An arginine flanked by aromatic and acidic side chains marks the mostly helical binding site on the target, a bacterial HEPN domain-containing protein. Every structure and outcome described here is a computed prediction, untested by experiment.

Target sequence: MEKIVAHWVERAEYDLETAKVMLDTARYLYVAYMCQQAVEKLLKAIIAQQGKENLPIHNLNRLAQVVGITDDMDAEQFNFLAELTPYCIEARYGDYKESLAEIINKEKAIEIYEMTQEIFKWLYRRIV

Starting binder, an 84-residue minibinder: QLSPREQVLRALQRHANFYLRFAEEADSDEVDDVREAGEDFSQFVSMLRDDGGDDDDAEFTDEEEALIQARKDAADDAFDRALQ

In silico complex, binder last:
Amino acid sequence: MEKIVAHWVERAEYDLETAKVMLDTARYLYVAYMCQQAVEKLLKAIIAQQGKENLPIHNLNRLAQVVGITDDMDAEQFNFLAELTPYCIEARYGDYKESLAEIINKEKAIEIYEMTQEIFKWLYRRIV
Amino acid sequence: QLSPREQVLRALQRHANFYLRFAEEADSDEVDDVREAGEDFSQFVSMLRDDGGDDDDAEFTDEEEALIQARKDAADDAFDRALQ
Repeated sequence: MEKIVAHWVERAEYDLETAKVMLDTARYLYVAYMCQQAVEKLLKAIIAQQGKENLPIHNLNRLAQVVGITDDMDAEQFNFLAELTPYCIEARYGDYKESLAEIINKEKAIEIYEMTQEIFKWLYRRIV
Repeated sequence: QLSPREQVLRALQRHANFYLRFAEEADSDEVDDVREAGEDFSQFVSMLRDDGGDDDDAEFTDEEEALIQARKDAADDAFDRALQ
């Protein structure tokens, strides 16, 4: 594994582990934030492995398009990445944070984390 | 058994330790921003631990959570620039 790819993968793994800690400590909004960060970094790891330059974007389906895996994704995966994308921004801002806290309860946070684990494994297969 | 607060602080410290290790291994001017961000993040985590005192169950305030996120974002940005 190239050094640059390994760094992206390690950061993605730390974000996913932090999402678990946030779930275990009942910080459900930050589960969503950390899950978005984990998937973004793993997609960027694959982009780096392809020899492409890093793109400073957070849109997960756009990153998946750059990787070239959108034809392999089903509708559930596509919709999940679309749902997950705004959490990197909306978790930061007070107006959106208060609204998201009402939506992302424990059951939703568990769902987000489990779906993230599944897509993380699916993406990880592309790391050599 | 770790408290919820300590579990979060340990997770944050692992991120800070990654940035510091990366900067140490690279040992070049291009990673100075990563080193500074990692040091700032590690010092911030230590401050949060000290501010909690003996109250391991203390929730982070909204201000503390915003600073945690801002410091992580700053370190990620510094790292991203170093990879370019």

The binder meets the target mainly through its first and third helices. Each candidate makes one or more replacements in the incumbent, the best binder so far, and is compared with it.

F60Q replaces a loop phenylalanine that rests against the target's Arg27. The variant's predicted binding underperforms the incumbent. No reliable pose emerges, but glutamine may be a poor substitute for a flat ring against arginine.

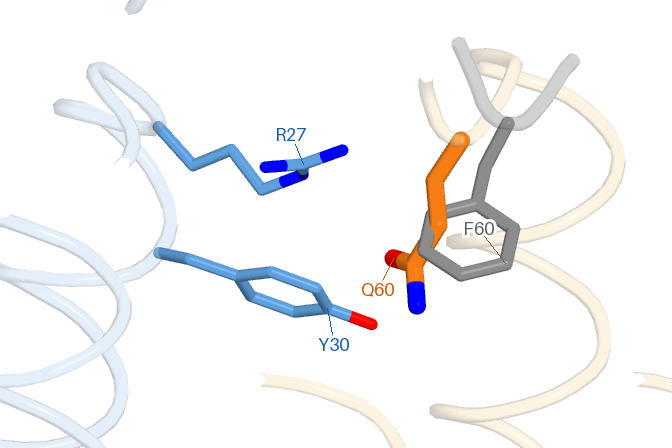
F60Q near target Arg27 and Tyr30, with the old side chain gray, the new one orange and target residues blue. Throughout, dashed lines are the polar contacts of just the one model drawn; some don't hold up in repeat predictions, and the text doesn't count them.

R21H alters a first-helix arginine that forms a salt bridge with target Glu10. Adding it should make binding weaker. The pose is uncertain, though the shorter, mostly neutral histidine plausibly has less reach toward the target.

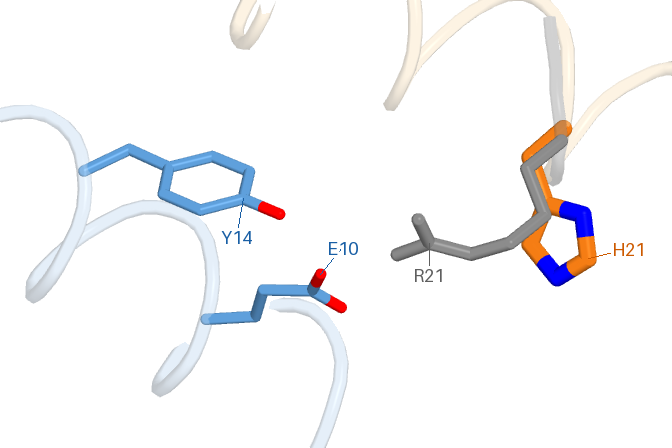
R21H beside target Glu10 and Tyr14.

F60Y adds a hydroxyl to the ring that lies on target Arg27. This form is predicted to perform worse than the incumbent, with no dependable pose. Aromatic character alone is apparently insufficient here, and the loop may prefer a wholly nonpolar ring.

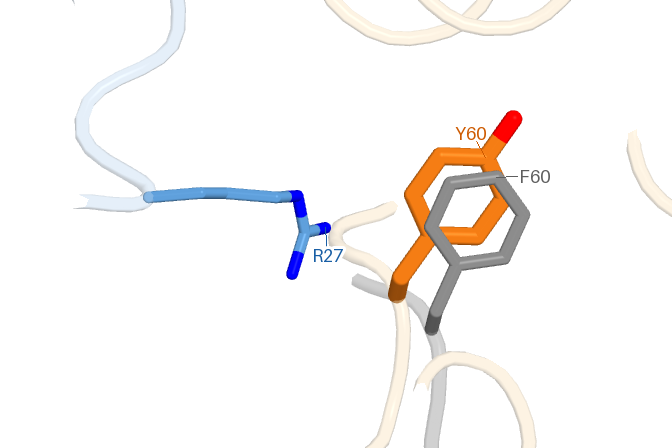
F60Y beside target Arg27.

D80H removes a third-helix aspartate paired with target Arg11. The variant is modelled as an equivalent binder, so the incumbent stays. Histidine leans on target Trp8, while binder His15 and Tyr19 gain hydrogen bonds to Arg11, perhaps offsetting the lost salt bridge.

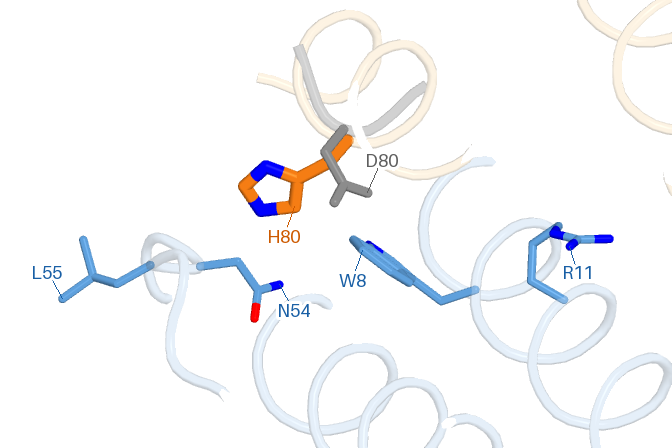
D80H among target Trp8, Arg11, Asn54 and Leu55.

F79L changes a third-helix ring that contacts target His7 and Arg11. Its predicted binding falls below the incumbent's. The complex cannot be placed with confidence, but leucine probably covers these flat side chains less well.

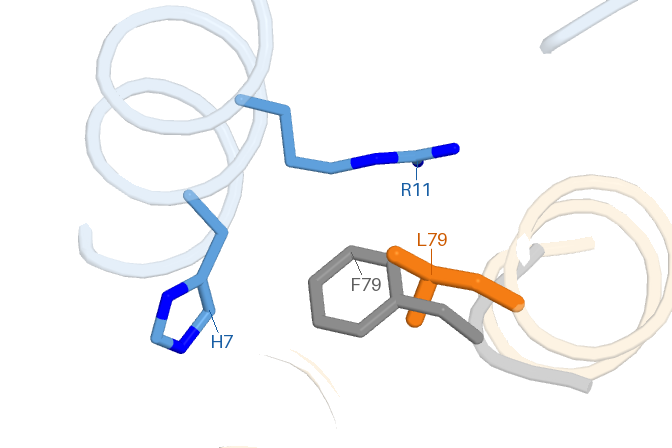
F79L next to target His7 and Arg11.

D73M replaces a third-helix aspartate that hydrogen-bonds to target Tyr33 and pairs with target Arg92. It should make binding far tighter, and it becomes the incumbent. Methionine lies against Arg92, while target Arg11 trades its salt bridge with binder Asp80 for hydrogen bonds with binder His15 and Tyr19. A neutral side chain may suit this spot because a carboxylate is costly to strip of water, even beside an arginine.

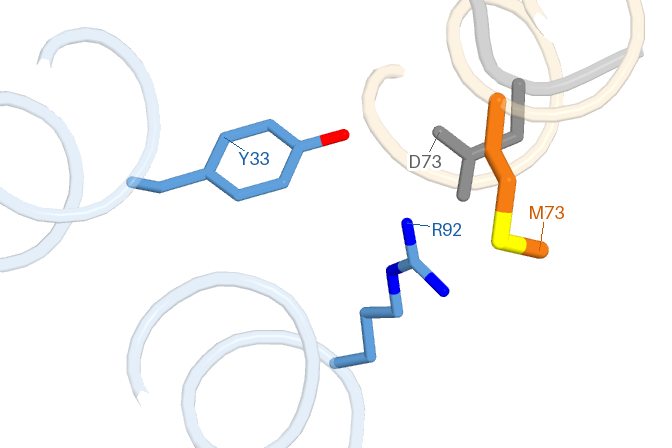
D73M with target Tyr33 and Arg92.

F18W enlarges a first-helix ring that touches target His7, Glu10, Arg11 and Tyr14. This form is predicted to perform better than the incumbent and is carried forward. Tryptophan keeps those neighbors and adds a hydrogen bond to Glu10, so its broader face and ring NH likely both help. Binder Arg21 loses its salt bridge to Glu10, suggesting that this pairing alone does not explain the R21H result.

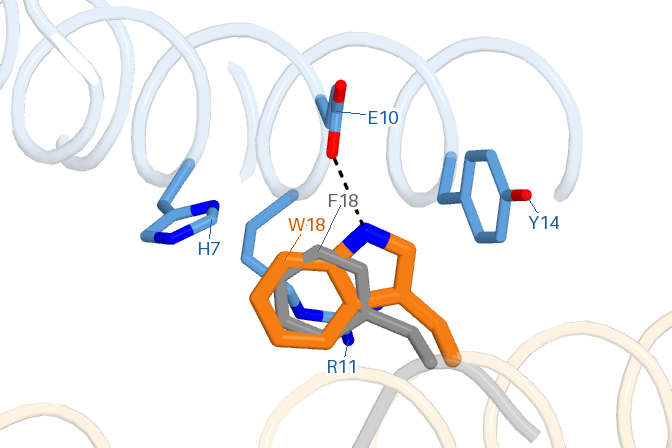
F18W amid target His7, Glu10, Arg11 and Tyr14.

F79L+Q84Y changes the phenylalanine now touching target His7, Trp8 and Arg11, along with the terminal glutamine on target Asn54. The variant is computed to be a much weaker binder. Tyrosine stays on Asn54, but leucine retains only Arg11. The earlier F79L result points to the missing ring, although the tyrosine may contribute.

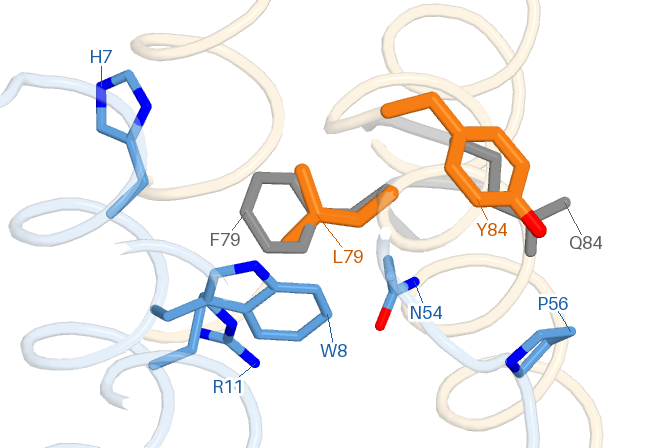
F79L+Q84Y with target His7, Trp8, Arg11, Asn54 and Pro56.

M73Q swaps out the methionine lying on target Arg92. Predicted binding parallels the incumbent, and methionine stays. Glutamine instead hydrogen-bonds to target Tyr33. Since both do about equally well, the earlier gain probably comes from replacing aspartate with a longer, neutral side chain more than from hydrophobicity.

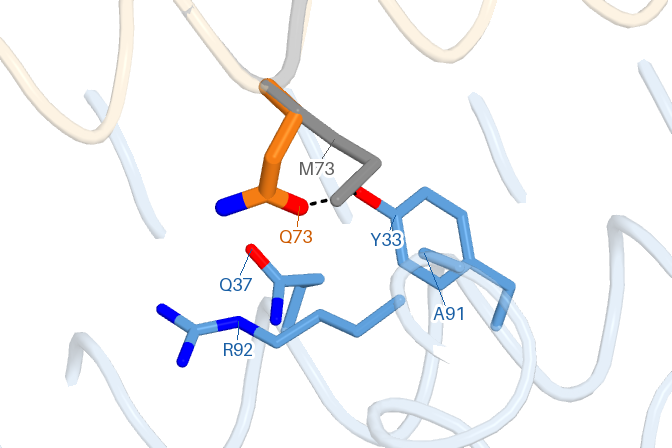
M73Q near target Tyr33, Gln37, Ala91 and Arg92.

F60Y+L83Y alters the loop ring on target Arg27 and a third-helix leucine on target Ile4 and Trp8. The pair should make binding much weaker, and it yields no trustworthy pose. F60Y is already unfavorable alone, so the cost of tyrosine at 83 is unresolved.

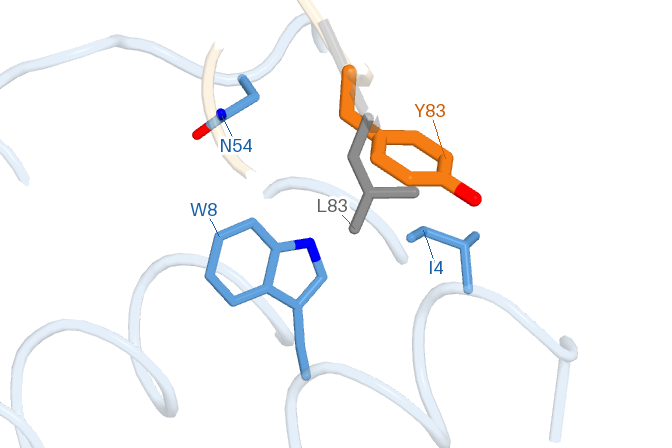
L83Y beside target Ile4, Trp8 and Asn54.

F22Q replaces a first-helix ring that sits against target His7. This form is expected to perform far worse than the incumbent. Its placement is unsettled, but a flexible amide may lose the ring-to-ring contact at this end of the helix.

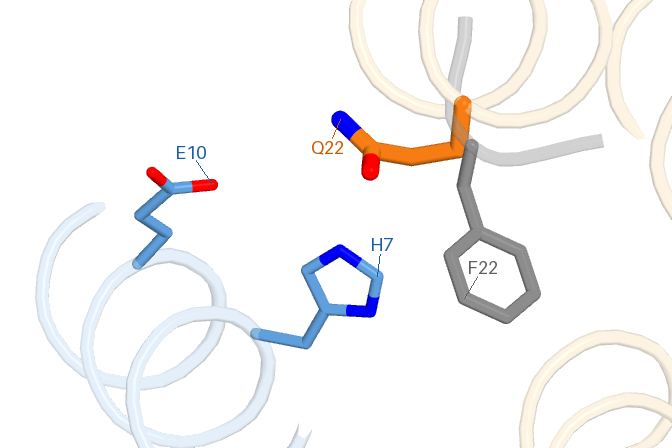
F22Q near target His7 and Glu10.

F60E+D80E changes the ring on target Arg27 and an aspartate that now touches target Trp8, pairs with Lys44 and hydrogen-bonds to Asn54, close to the like-charged Glu40. The variant is a much weaker binder in the prediction, with no convincing pose. Losing Phe60 is the likelier cause given its other replacements, but the two effects cannot be separated.

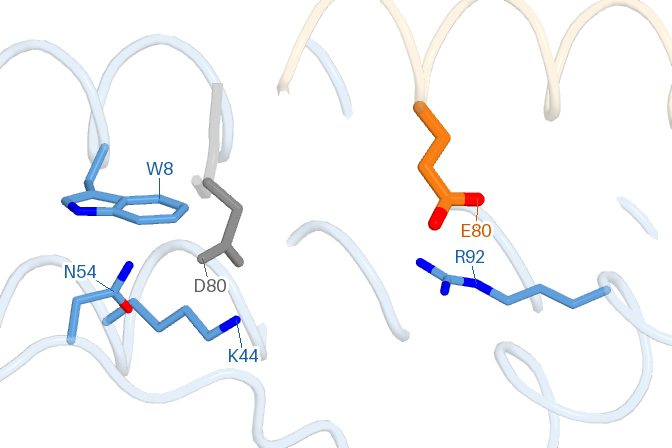
D80E, with the variant laid onto the earlier design's pose, among target Trp8, Lys44, Asn54 and Arg92.

H15N+I68L changes a first-helix histidine that hydrogen-bonds to target Arg11 and Thr18 and touches Tyr14 and Asp15, plus a third-helix isoleucine with no steady target contact. Its predicted binding outperforms the incumbent, and both replacements are kept. Asparagine preserves the hydrogen bonds with less bulk, while leucine remains off the interface. Binder Val8 and Leu12 gain contact with target Met22, and binder Met73 with target Tyr33, though binder Asp76 loses its salt bridge to Arg11. The helices may seat more snugly, but neither replacement can be credited alone.

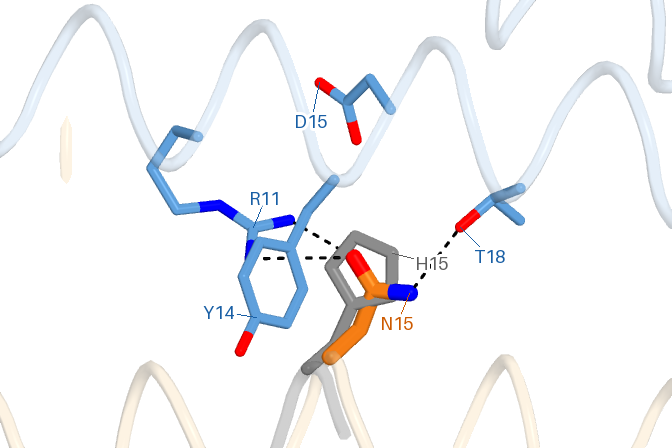
H15N with target Arg11, Tyr14, Asp15 and Thr18.

V8I+D80S alters a first-helix valine on target Met22 and Thr25, and the aspartate bonded to target Lys44 and Asn54. Adding the pair should make binding no different, so neither is kept. Isoleucine also reaches target Arg27, while serine only grazes Trp8 and Asn54. Binder Leu12 leaves Met22 and binder Phe60 leaves Arg27. Gains and losses may cancel, and Phe60's value may lie partly in supporting the binder's own structure.

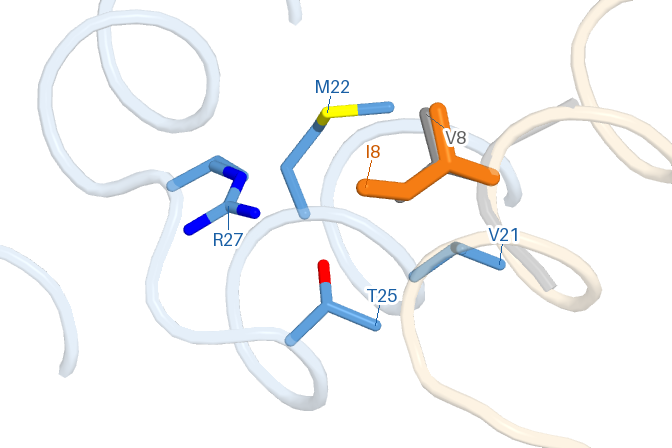
V8I beside target Val21, Met22, Thr25 and Arg27.

Y19N shortens a first-helix tyrosine that both lies against and hydrogen-bonds to target Arg11. This form is predicted to perform far worse than the incumbent. The pose is doubtful, but asparagine probably lacks the reach and flat surface to engage the arginine in both ways.

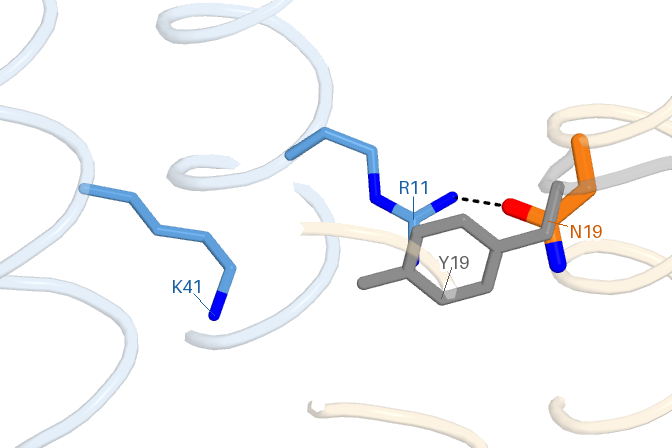
Y19N near target Arg11 and Lys41.

R14Y+Y19D changes a first-helix arginine that only brushes target Tyr14 and Val21, and the same tyrosine on target Arg11. The variant is modelled as a much weaker binder. The new tyrosine finds no lasting contact, while the aspartate forms a salt bridge with Arg11, as does binder Asp76. Binder Gln69 gains a hydrogen bond to target Lys97, and binder Glu65 leaves target Tyr30. Together with Y19N, this suggests that charge pairing cannot stand in for the ring, although R14Y may share the cost.

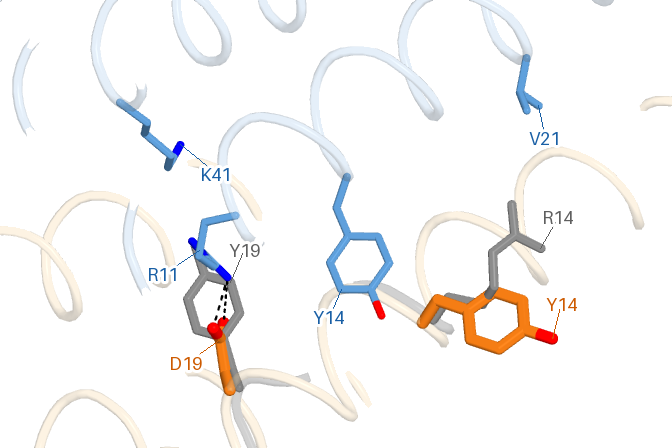
R14Y+Y19D with target Arg11, Tyr14, Val21 and Lys41.

L83I shifts the branch point of the leucine on target Ile4 and Trp8. Predicted binding matches the incumbent, which stays. Isoleucine keeps both contacts, so this patch seems to accept either shape. Elsewhere, binder Asp80 gains contact with target Pro56 and binder Met73 loses target Ala91.

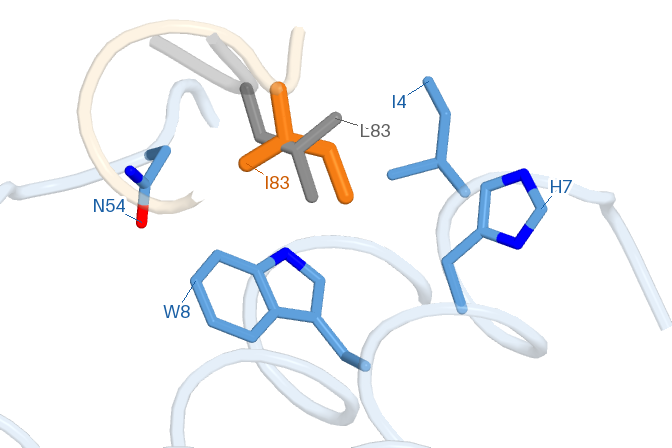
L83I among target Ile4, His7, Trp8 and Asn54.

The best design overall carries H15N+F18W+I68L+D73M. It is predicted to bind far better than the starting binder, with a confidently modelled interface.

Final sequence: QLSPREQVLRALQRNANWYLRFAEEADSDEVDDVREAGEDFSQFVSMLRDDGGDDDDAEFTDEEEALLQARKMAADDAFDRALQ

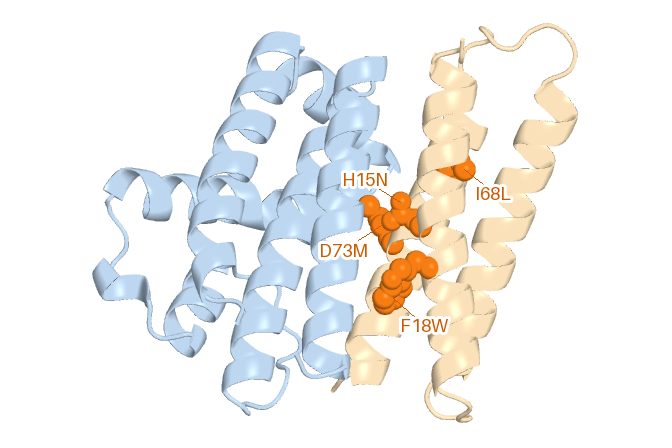
The final complex, with the target pale blue, the binder pale orange and side chains that differ from the start as orange spheres.

The predictions favor a binder that surrounds target His7 and Arg11 with rings: tryptophan at 18, which also hydrogen-bonds to target Glu10, tyrosine at 19, and phenylalanine at 22 and 79. They favor a long, neutral side chain at binder position 73, near target Tyr33 and Arg92, and keeping binder Arg21 and Phe60. Asparagine at 15, hydrogen-bonded to target Arg11 and Thr18, is supported only together with leucine at 68. Leucine or isoleucine suits position 83, against target Ile4 and Trp8, while positions 8 and 80 appear to allow some variation. The changes to avoid, by these predictions, are trading the interface rings for smaller side chains, making position 60 more polar, and giving up close packing for a salt bridge.